# Editing a nanobody against a cytochrome c domain protein

The target was a cytochrome c domain-containing protein from an Acidiferrobacteraceae bacterium.

Target sequence: MLLTCFATNVQATTEAEQGFELARALCSRCHVIGDYNRMGGIGNSPSFPWMVKSLDWEERFRTFYTRRPHPVFVRVPGYPRWSDVDPYYPPFEIKPHEIELITEYAGTLR

Starting nanobody, numbered sequentially along the chain: EVQLVESGGGLVQAGGSLRLSCAASGFTGTPISMTWYRQAPGKEREWVAAITRGRRAFYADSVKGRFTISRDNSKNTVYLQMNSLKPEDTAVYYCNVYLALGPFSYENYWGQGTQVTVSS

Co-folded model of the target and the binder:
Amino acid sequence: MLLTCFATNVQATTEAEQGFELARALCSRCHVIGDYNRMGGIGNSPSFPWMVKSLDWEERFRTFYTRRPHPVFVRVPGYPRWSDVDPYYPPFEIKPHEIELITEYAGTLR
Amino acid sequence: EVQLVESGGGLVQAGGSLRLSCAASGFTGTPISMTWYRQAPGKEREWVAAITRGRRAFYADSVKGRFTISRDNSKNTVYLQMNSLKPEDTAVYYCNVYLALGPFSYENYWGQGTQVTVSS
Repeated sequence: MLLTCFATNVQATTEAEQGFELARALCSRCHVIGDYNRMGGIGNSPSFPWMVKSLDWEERFRTFYTRRPHPVFVRVPGYPRWSDVDPYYPPFEIKPHEIELITEYAGTLR
Repeated sequence: EVQLVESGGGLVQAGGSLRLSCAASGFTGTPISMTWYRQAPGKEREWVAAITRGRRAFYADSVKGRFTISRDNSKNTVYLQMNSLKPEDTAVYYCNVYLALGPFSYENYWGQGTQVTVSS
């Protein structure tokens, strides 16, 4: 009897693990990103587990850099900064594939 | 000391091919991904392609189907195979490595660049 792998048996991918590393490094100061920092985050930042409950969660993760406060300190190649306020956190760059990795991690939280 | 050294650039006619290499050394962690950028004179730096630790590849729309990124973990080296080259691919190509070091901590490293010139 051949064992066929179905979607219900898929383990977290290497990409989701890398997405967690990125979220921990870049997002966890403000956001609860899962069990890792359940008691962390800041009050105005929704948790990743909460964010993935919406129907449009993937698109919202893929476009997060367009919404306040992210334009103040987040840089995306090819996307101009929307805010002219000086950064109050060290700015960082995030690349398109890194956004995809974070989105894949977030999907594991549904 | 972290070092990224690009090589393989040169002059090629339109329709031709080149293979870029980026040799990486001196890391104190496991890179999330290795990435190629390019910058043409007078233009902003453009993200081109990336390959993850798990070898999943990502491409800018402008190069999909023509460029292939790959990595050789035994040599800690990433490659960019560039086929069907066009004059608009002319740029200095830069290698970039990203390390996520822990909470609130990451490092980005850049190579010196290698010139690619595609003549019409």

All structures and binding outcomes described here were computed, and none was measured.

## CDR2 and CDR3 along the target's E15–R29 stretch

The first step, T52→H + R53→Q in the binder's CDR2, sharply reduced predicted binding. T52 had hydrogen-bonded to target E15 and rested on L101, while R53 had a backbone hydrogen bond with target Q18 and a salt bridge to E21. The variant had no reliable pose, perhaps because histidine crowded the site or glutamine lacked the positive charge. The starting design was kept.

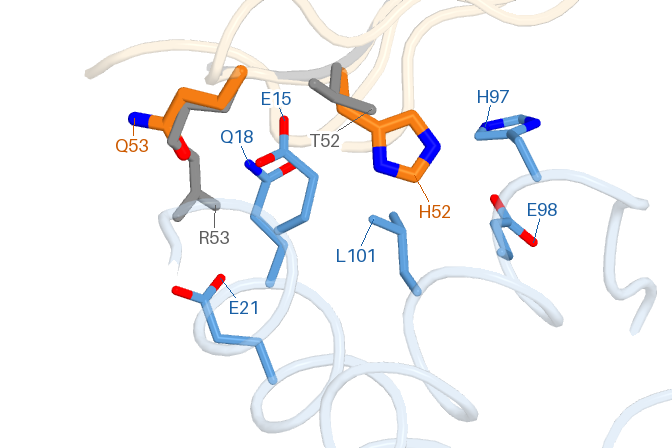
T52→H + R53→Q laid onto the earlier pose near target E15, Q18, E21 and L101, with old side chains gray, new ones orange and target residues blue. The close-ups each come from a single predicted structure, whose polar contacts are dashed; the text goes by what most predictions agree on, which may be fewer bonds.

With Y98→G + N108→Y in CDR3, the modelled interface improved. Glycine gave up the old tyrosine's packing on target L22, but binder Y106 now touched that leucine and hydrogen-bonded to target E98. Y108 exchanged a hydrogen bond to target K95 for bonds to E98 and the E93 backbone. Removing one ring may have made room for its neighbors, though neither edit was tested alone. Both entered the best design so far.

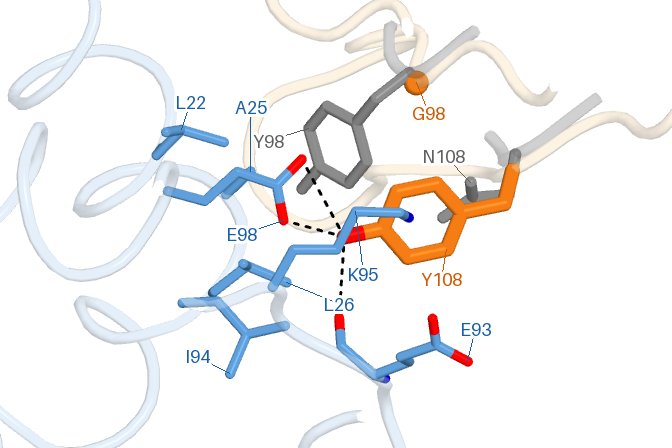
Y98→G + N108→Y beside target L22, E93, K95 and E98.

Predicted binding was reduced by G54→Q + S105→Y, and the pair was dropped. In CDR2, glycine had only grazed the target, whereas Q54 packed on target T13, T14 and E15 and hydrogen-bonded to the T13 backbone. Position 105 in CDR3 barely reached target A25 with either side chain. These added contacts did not explain the decline.

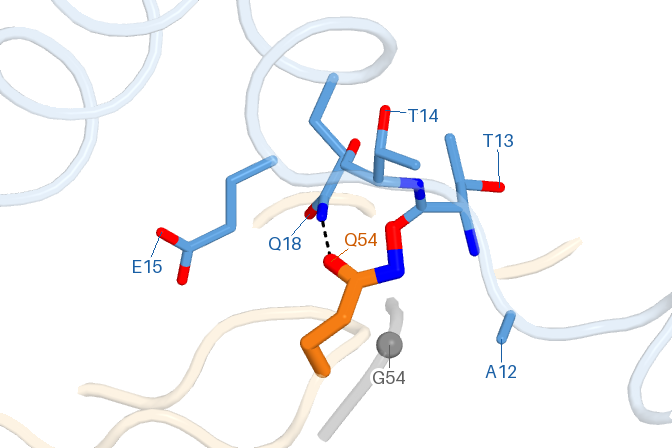
G54→Q near target T13, T14, E15 and Q18.

S33→H + Y106→V made the modelled interface deteriorate greatly. S33, in CDR1, had hydrogen-bonded to target H97 and E98, while Y106 had covered target L22 and L26 and bonded to E98. No dependable pose remained. Valine has neither tyrosine's reach nor its hydroxyl, and histidine may have been too large for the serine's place.

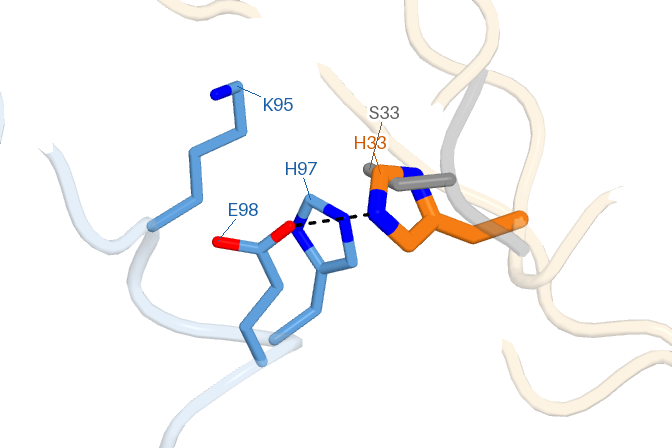
S33→H beside target K95, H97 and E98.

The next step, F104→R + Y108→N, improved predicted binding. Like the phenylalanine, R104 packed on target R29, and it also made a backbone-to-backbone hydrogen bond with A25. The restored N108 bonded to target K95 again. Placing like charges together at R29 would usually be unfavorable, so the backbone contact or the recovered asparagine may have outweighed that cost. The best design so far now differed from the start by Y98→G + F104→R.

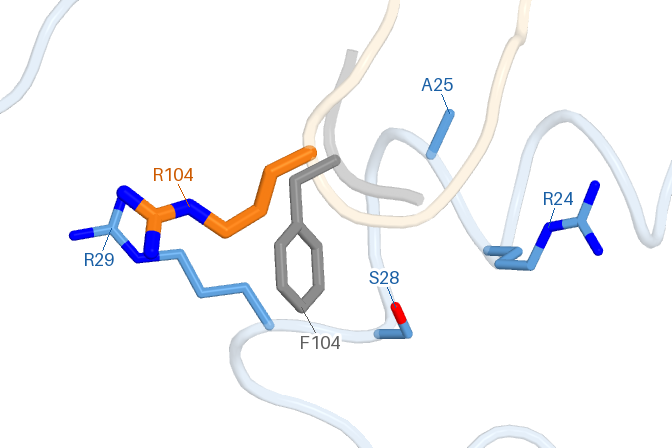
F104→R beside target R24, A25, S28 and R29.

## The binder's contacts around target E15, H97 and E104

A large drop in predicted binding followed A50→N + G54→Y, both in CDR2. A50 had sat against target H97, and G54 had scarcely touched target E15 and Q18. The variant could not be placed with confidence. Both edits added bulk, and the close fit against H97 may have left little room for asparagine.

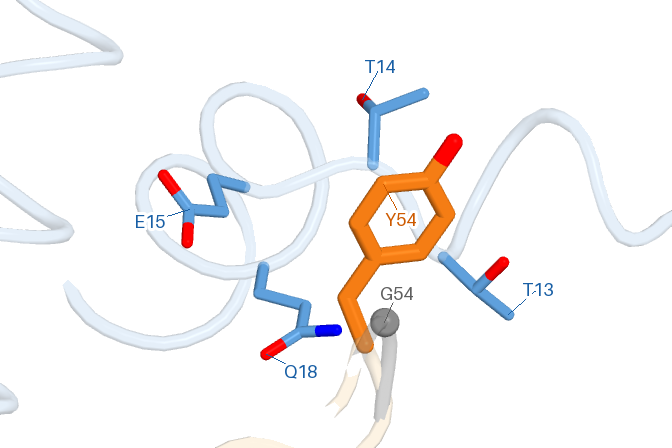
G54→Y near target T14, E15 and Q18.

R56→I + A100→E also reduced predicted binding severely, leaving no trustworthy pose. R56, in CDR2, had packed on target E15 and formed a salt bridge with E104, and A100, in CDR3, had lain against target E21. The edits removed a positive charge from one acidic patch and brought a negative charge to another, so either could plausibly have hurt.

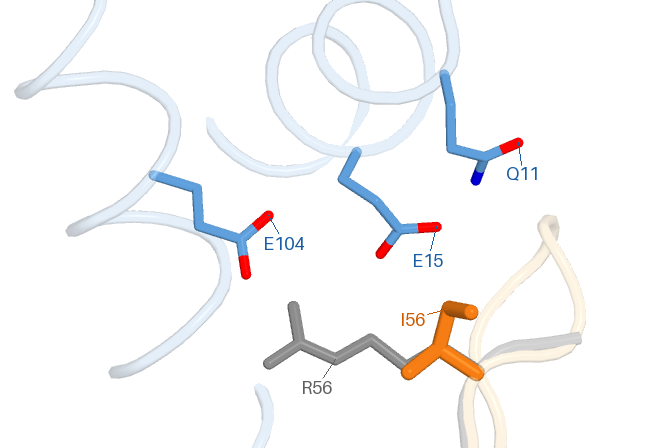
R56→I laid onto the earlier pose near target E15 and E104.

Under G54→Y + N96→L, the modelled interface deteriorated. Y54 packed on target T14 and Q18, but in CDR3, L96 could only lean on target K95, to which asparagine had hydrogen-bonded. Binder T52 also lost its contact with target L101. The extra packing apparently did not repay these losses. Because Y54 still allowed a pose here, it probably did not cause the earlier collapse with A50→N by itself.

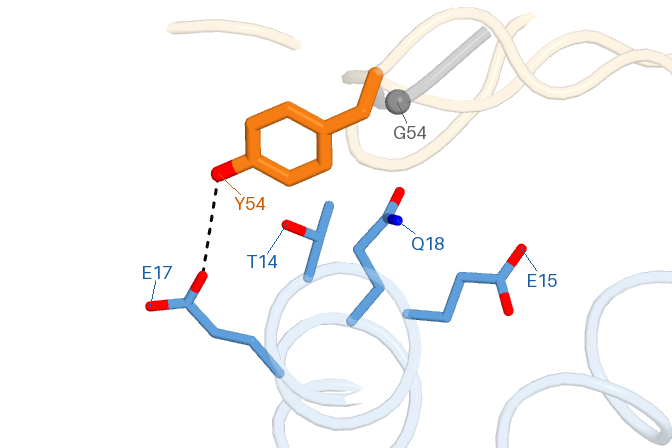
G54→Y beside target T14, E15, E17 and Q18.

Predicted binding fell steeply with S33→H + F58→P. S33 had hydrogen-bonded to target H97, and the ring of F58, in CDR2, had packed on target H97 and E100. No convincing pose emerged. Proline removes that ring and can distort a strand, while histidine at 33 had now appeared in two variants that lost their pose, although never alone.

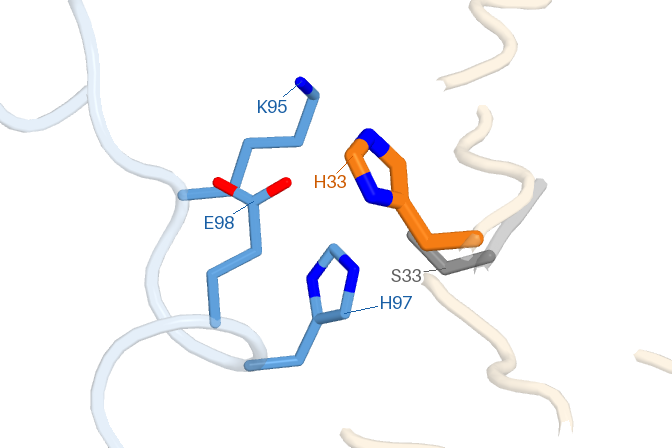
S33→H laid onto the earlier pose beside target K95, H97 and E98.

T52→S + R56→I caused a large deterioration of the modelled interface. This variant kept a pose, which showed what was missing. S52 retained the hydrogen bond to target E15 but, lacking threonine's methyl group, no longer packed on L101. I56 still touched target E15 but could not form the salt bridge to E104. Each replacement preserved only part of the original residue's role.

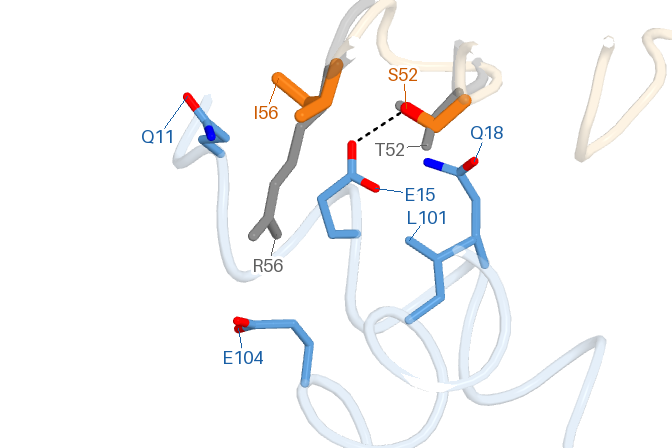
T52→S + R56→I near target E15, L101 and E104.

For R56→I + Y106→S, predicted binding was again greatly reduced, and the binder's placement was uncertain. Besides removing the salt bridge to target E104, the pair took away a tyrosine that had packed on target L22 and L26 and hydrogen-bonded to K95 and E98. Serine keeps a hydroxyl but is probably too short to deliver it there.

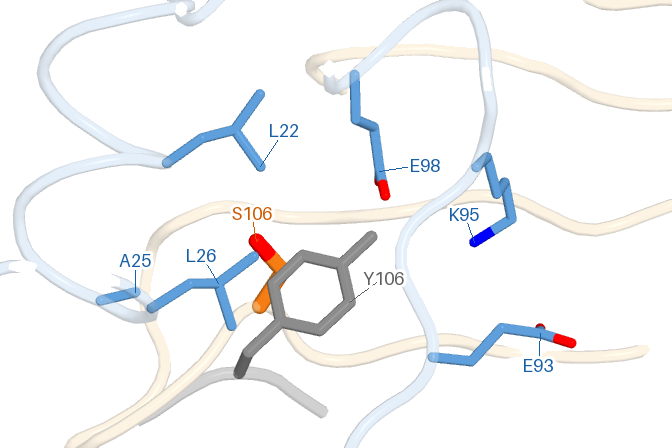
Y106→S near target L22, L26, K95 and E98.

The modelled interface deteriorated badly with I32→A + R56→S. I32, in CDR1, had packed on target Q18, E21 and L22, and R56 had paired with target E104. The shortened side chains yielded no reliable pose. Serine had now fared as poorly as isoleucine at 56, which suggested a need for arginine's charge and length, though each replacement had come with another edit.

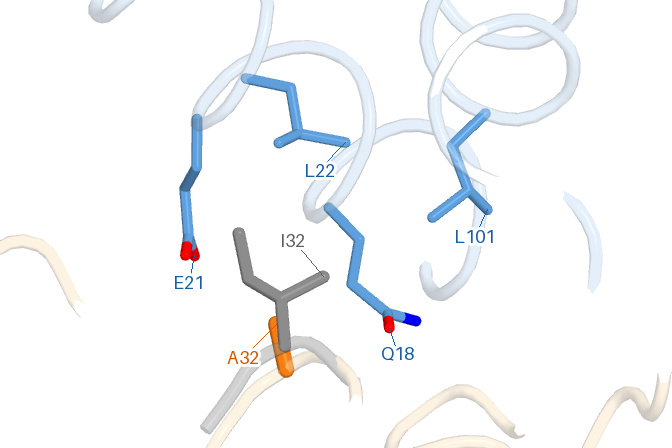
I32→A laid onto the earlier pose near target Q18, E21 and L22.

## Polar contacts with target K95, H97 and Q18

N96→L + N108→Y reduced predicted binding by a wide margin. Both asparagines had hydrogen-bonded to target K95, and the variant had no credible pose. Each replacement had been accommodated in an earlier model that kept the other asparagine. The lysine may therefore have tolerated losing one amide partner better than losing both.

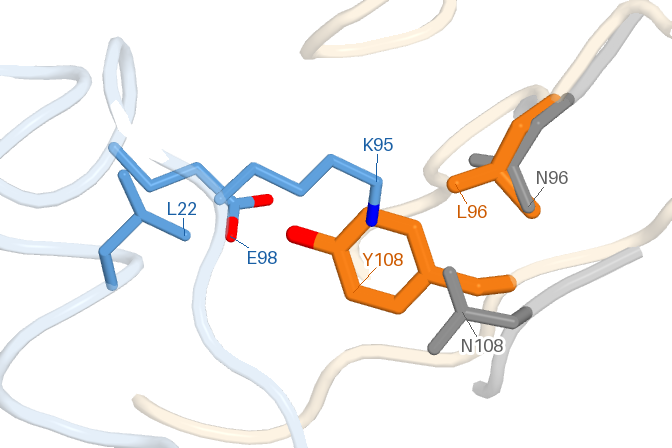
N96→L + N108→Y laid onto the earlier pose near target K95 and E98.

With R53→K + N96→T, predicted binding was reduced. K53 still packed on target Q18 but lost the backbone hydrogen bond there and the salt bridge to E21. T96 hardly reached target K95, and binder T52 lost its bond to target E15. Keeping a charge or a polar group was seemingly not enough when the side chain's length and shape changed.

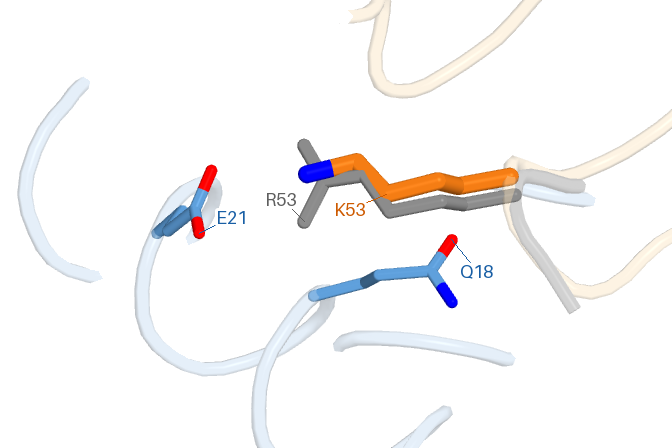
R53→K beside target Q18 and E21.

The modelled interface deteriorated after S33→T + T52→S. T33 still packed on target H97, but its hydrogen bond moved from H97 to E98. S52 once more held target E15 while losing L101. That repeated loss suggested a use for threonine's methyl group at 52, although the shift at 33 could also have contributed. The best design so far was unchanged.

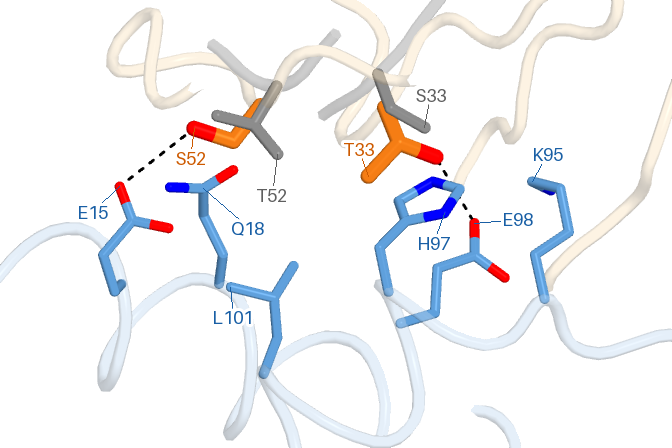
S33→T + T52→S near target E15, H97, E98 and L101.

## The surface around target E21, L22 and A25

I32→D + F58→L strongly reduced predicted binding. I32 had covered target Q18, E21 and L22, and F58 had lain on target H97 and E100. With no dependable pose, the cause was unclear: aspartate brought negative charge toward E21, and leucine removed a flat aromatic surface from H97.

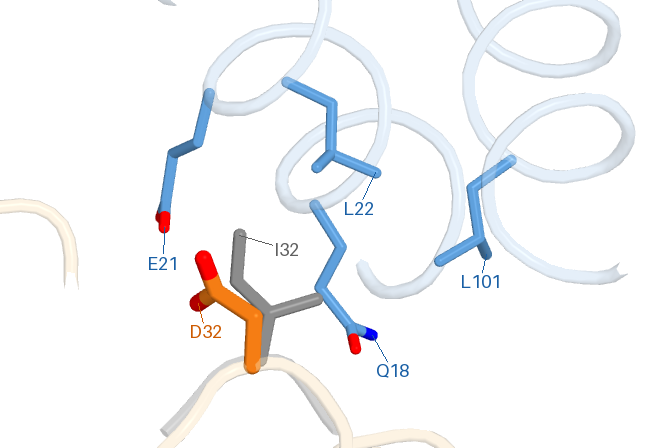
I32→D laid onto the earlier pose near target Q18, E21 and L22.

I32→D + S105→L improved the modelled interface, and both edits joined the best design so far. D32 packed only on target Q18, while L105, like the serine, just grazed target A25. Binder A100 gained packing on target L22, but binder R53 lost its hold on target Q18 and E21. The contacts offered no clear reason for the gain. Still, aspartate was evidently tolerated at 32, which cast suspicion on F58→L in the previous step.

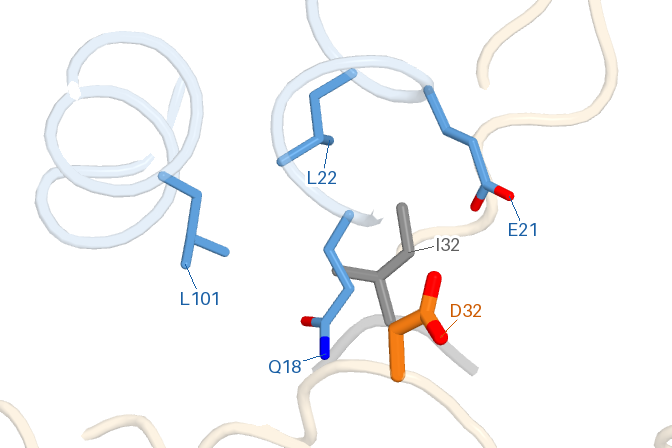
I32→D beside target Q18, E21 and L22.

Predicted binding was essentially unchanged by R53→I + R104→Y, and the pair was not carried forward. R53 was by then barely in contact, and I53 was similarly peripheral. Y104 kept the backbone hydrogen bonds with target R24 and A25 and packed on S28 as well as R29. Main-chain bonds do not require a particular side chain, which may explain the tolerance at 104.

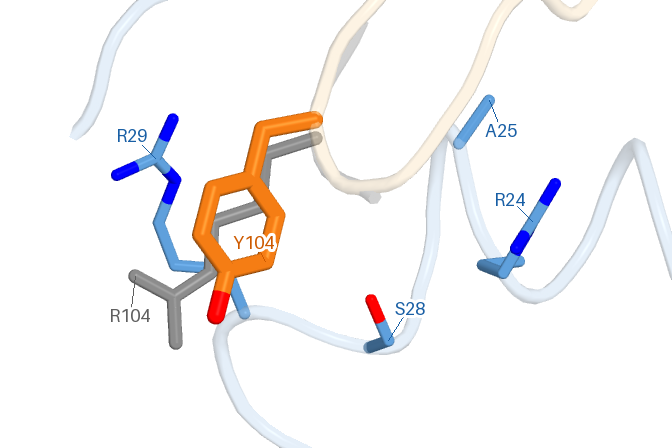
R104→Y beside target R24, A25, S28 and R29.

G98→A + A100→Y in CDR3 produced a large fall in predicted binding. A98, like glycine, made only glancing contact near target K95. Y100 packed on target L22 but lost alanine's contact with E21. These modest changes did not account for the size of the fall, though added bulk may have disturbed how the loop lay against the target.

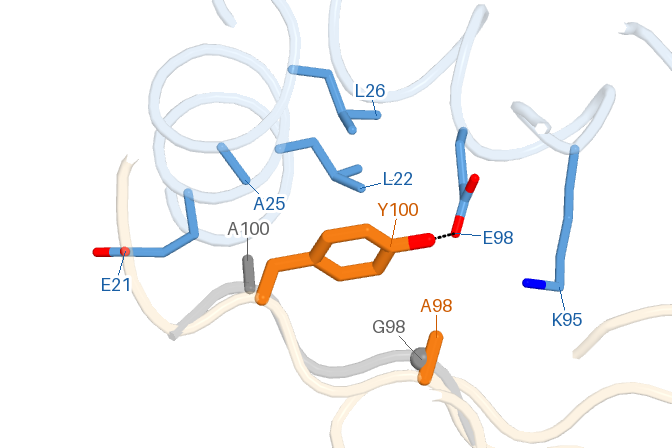
G98→A + A100→Y near target E21, L22, K95 and E98.

## The whole interface

The best design overall carried I32→D + Y98→G + F104→R + S105→L. Its predicted binding was greatly improved over the start, and its interface was modelled with confidence.

Final sequence: EVQLVESGGGLVQAGGSLRLSCAASGFTGTPDSMTWYRQAPGKEREWVAAITRGRRAFYADSVKGRFTISRDNSKNTVYLQMNSLKPEDTAVYYCNVGLALGPRLYENYWGQGTQVTVSS

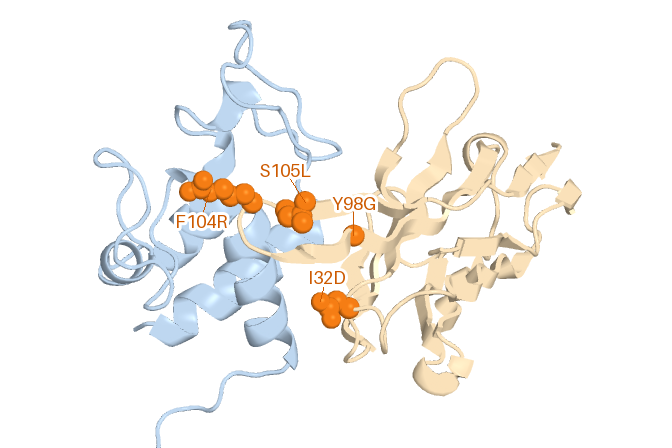
The final complex, with the target pale blue, the binder pale orange and side chains that differ from the start shown as orange spheres.

Since edits always came in pairs, the preferences of single positions remain inferences. In the binder's CDR2, the predictions favored a long, positive R56 for target E15 and E104, and T52, which combined a hydroxyl for target E15 with a methyl group for L101. Around target H97, they favored a small A50, an aromatic F58 and serine at binder position 33.

In CDR3, the predictions favored the amides of N96 and N108 for target K95, which binder T35, Y37 and W47 also packed against. Binder Y106 supplied a ring for target L22 and L26 and a hydroxyl for K95 and E98. Small residues suited binder positions 98 and 100, while 104 accepted arginine or tyrosine with its backbone bonded to target R24 and A25. Binder D32 and L105 were favored together, for reasons the contacts left open.

The predictions argued against removing the charge at 56, the aromatic rings at 58 and 106, or both asparagine partners of target K95. They also disfavored pairs that enlarged binder positions 33, 50, 54 or 100, even when the larger side chain touched more of the target.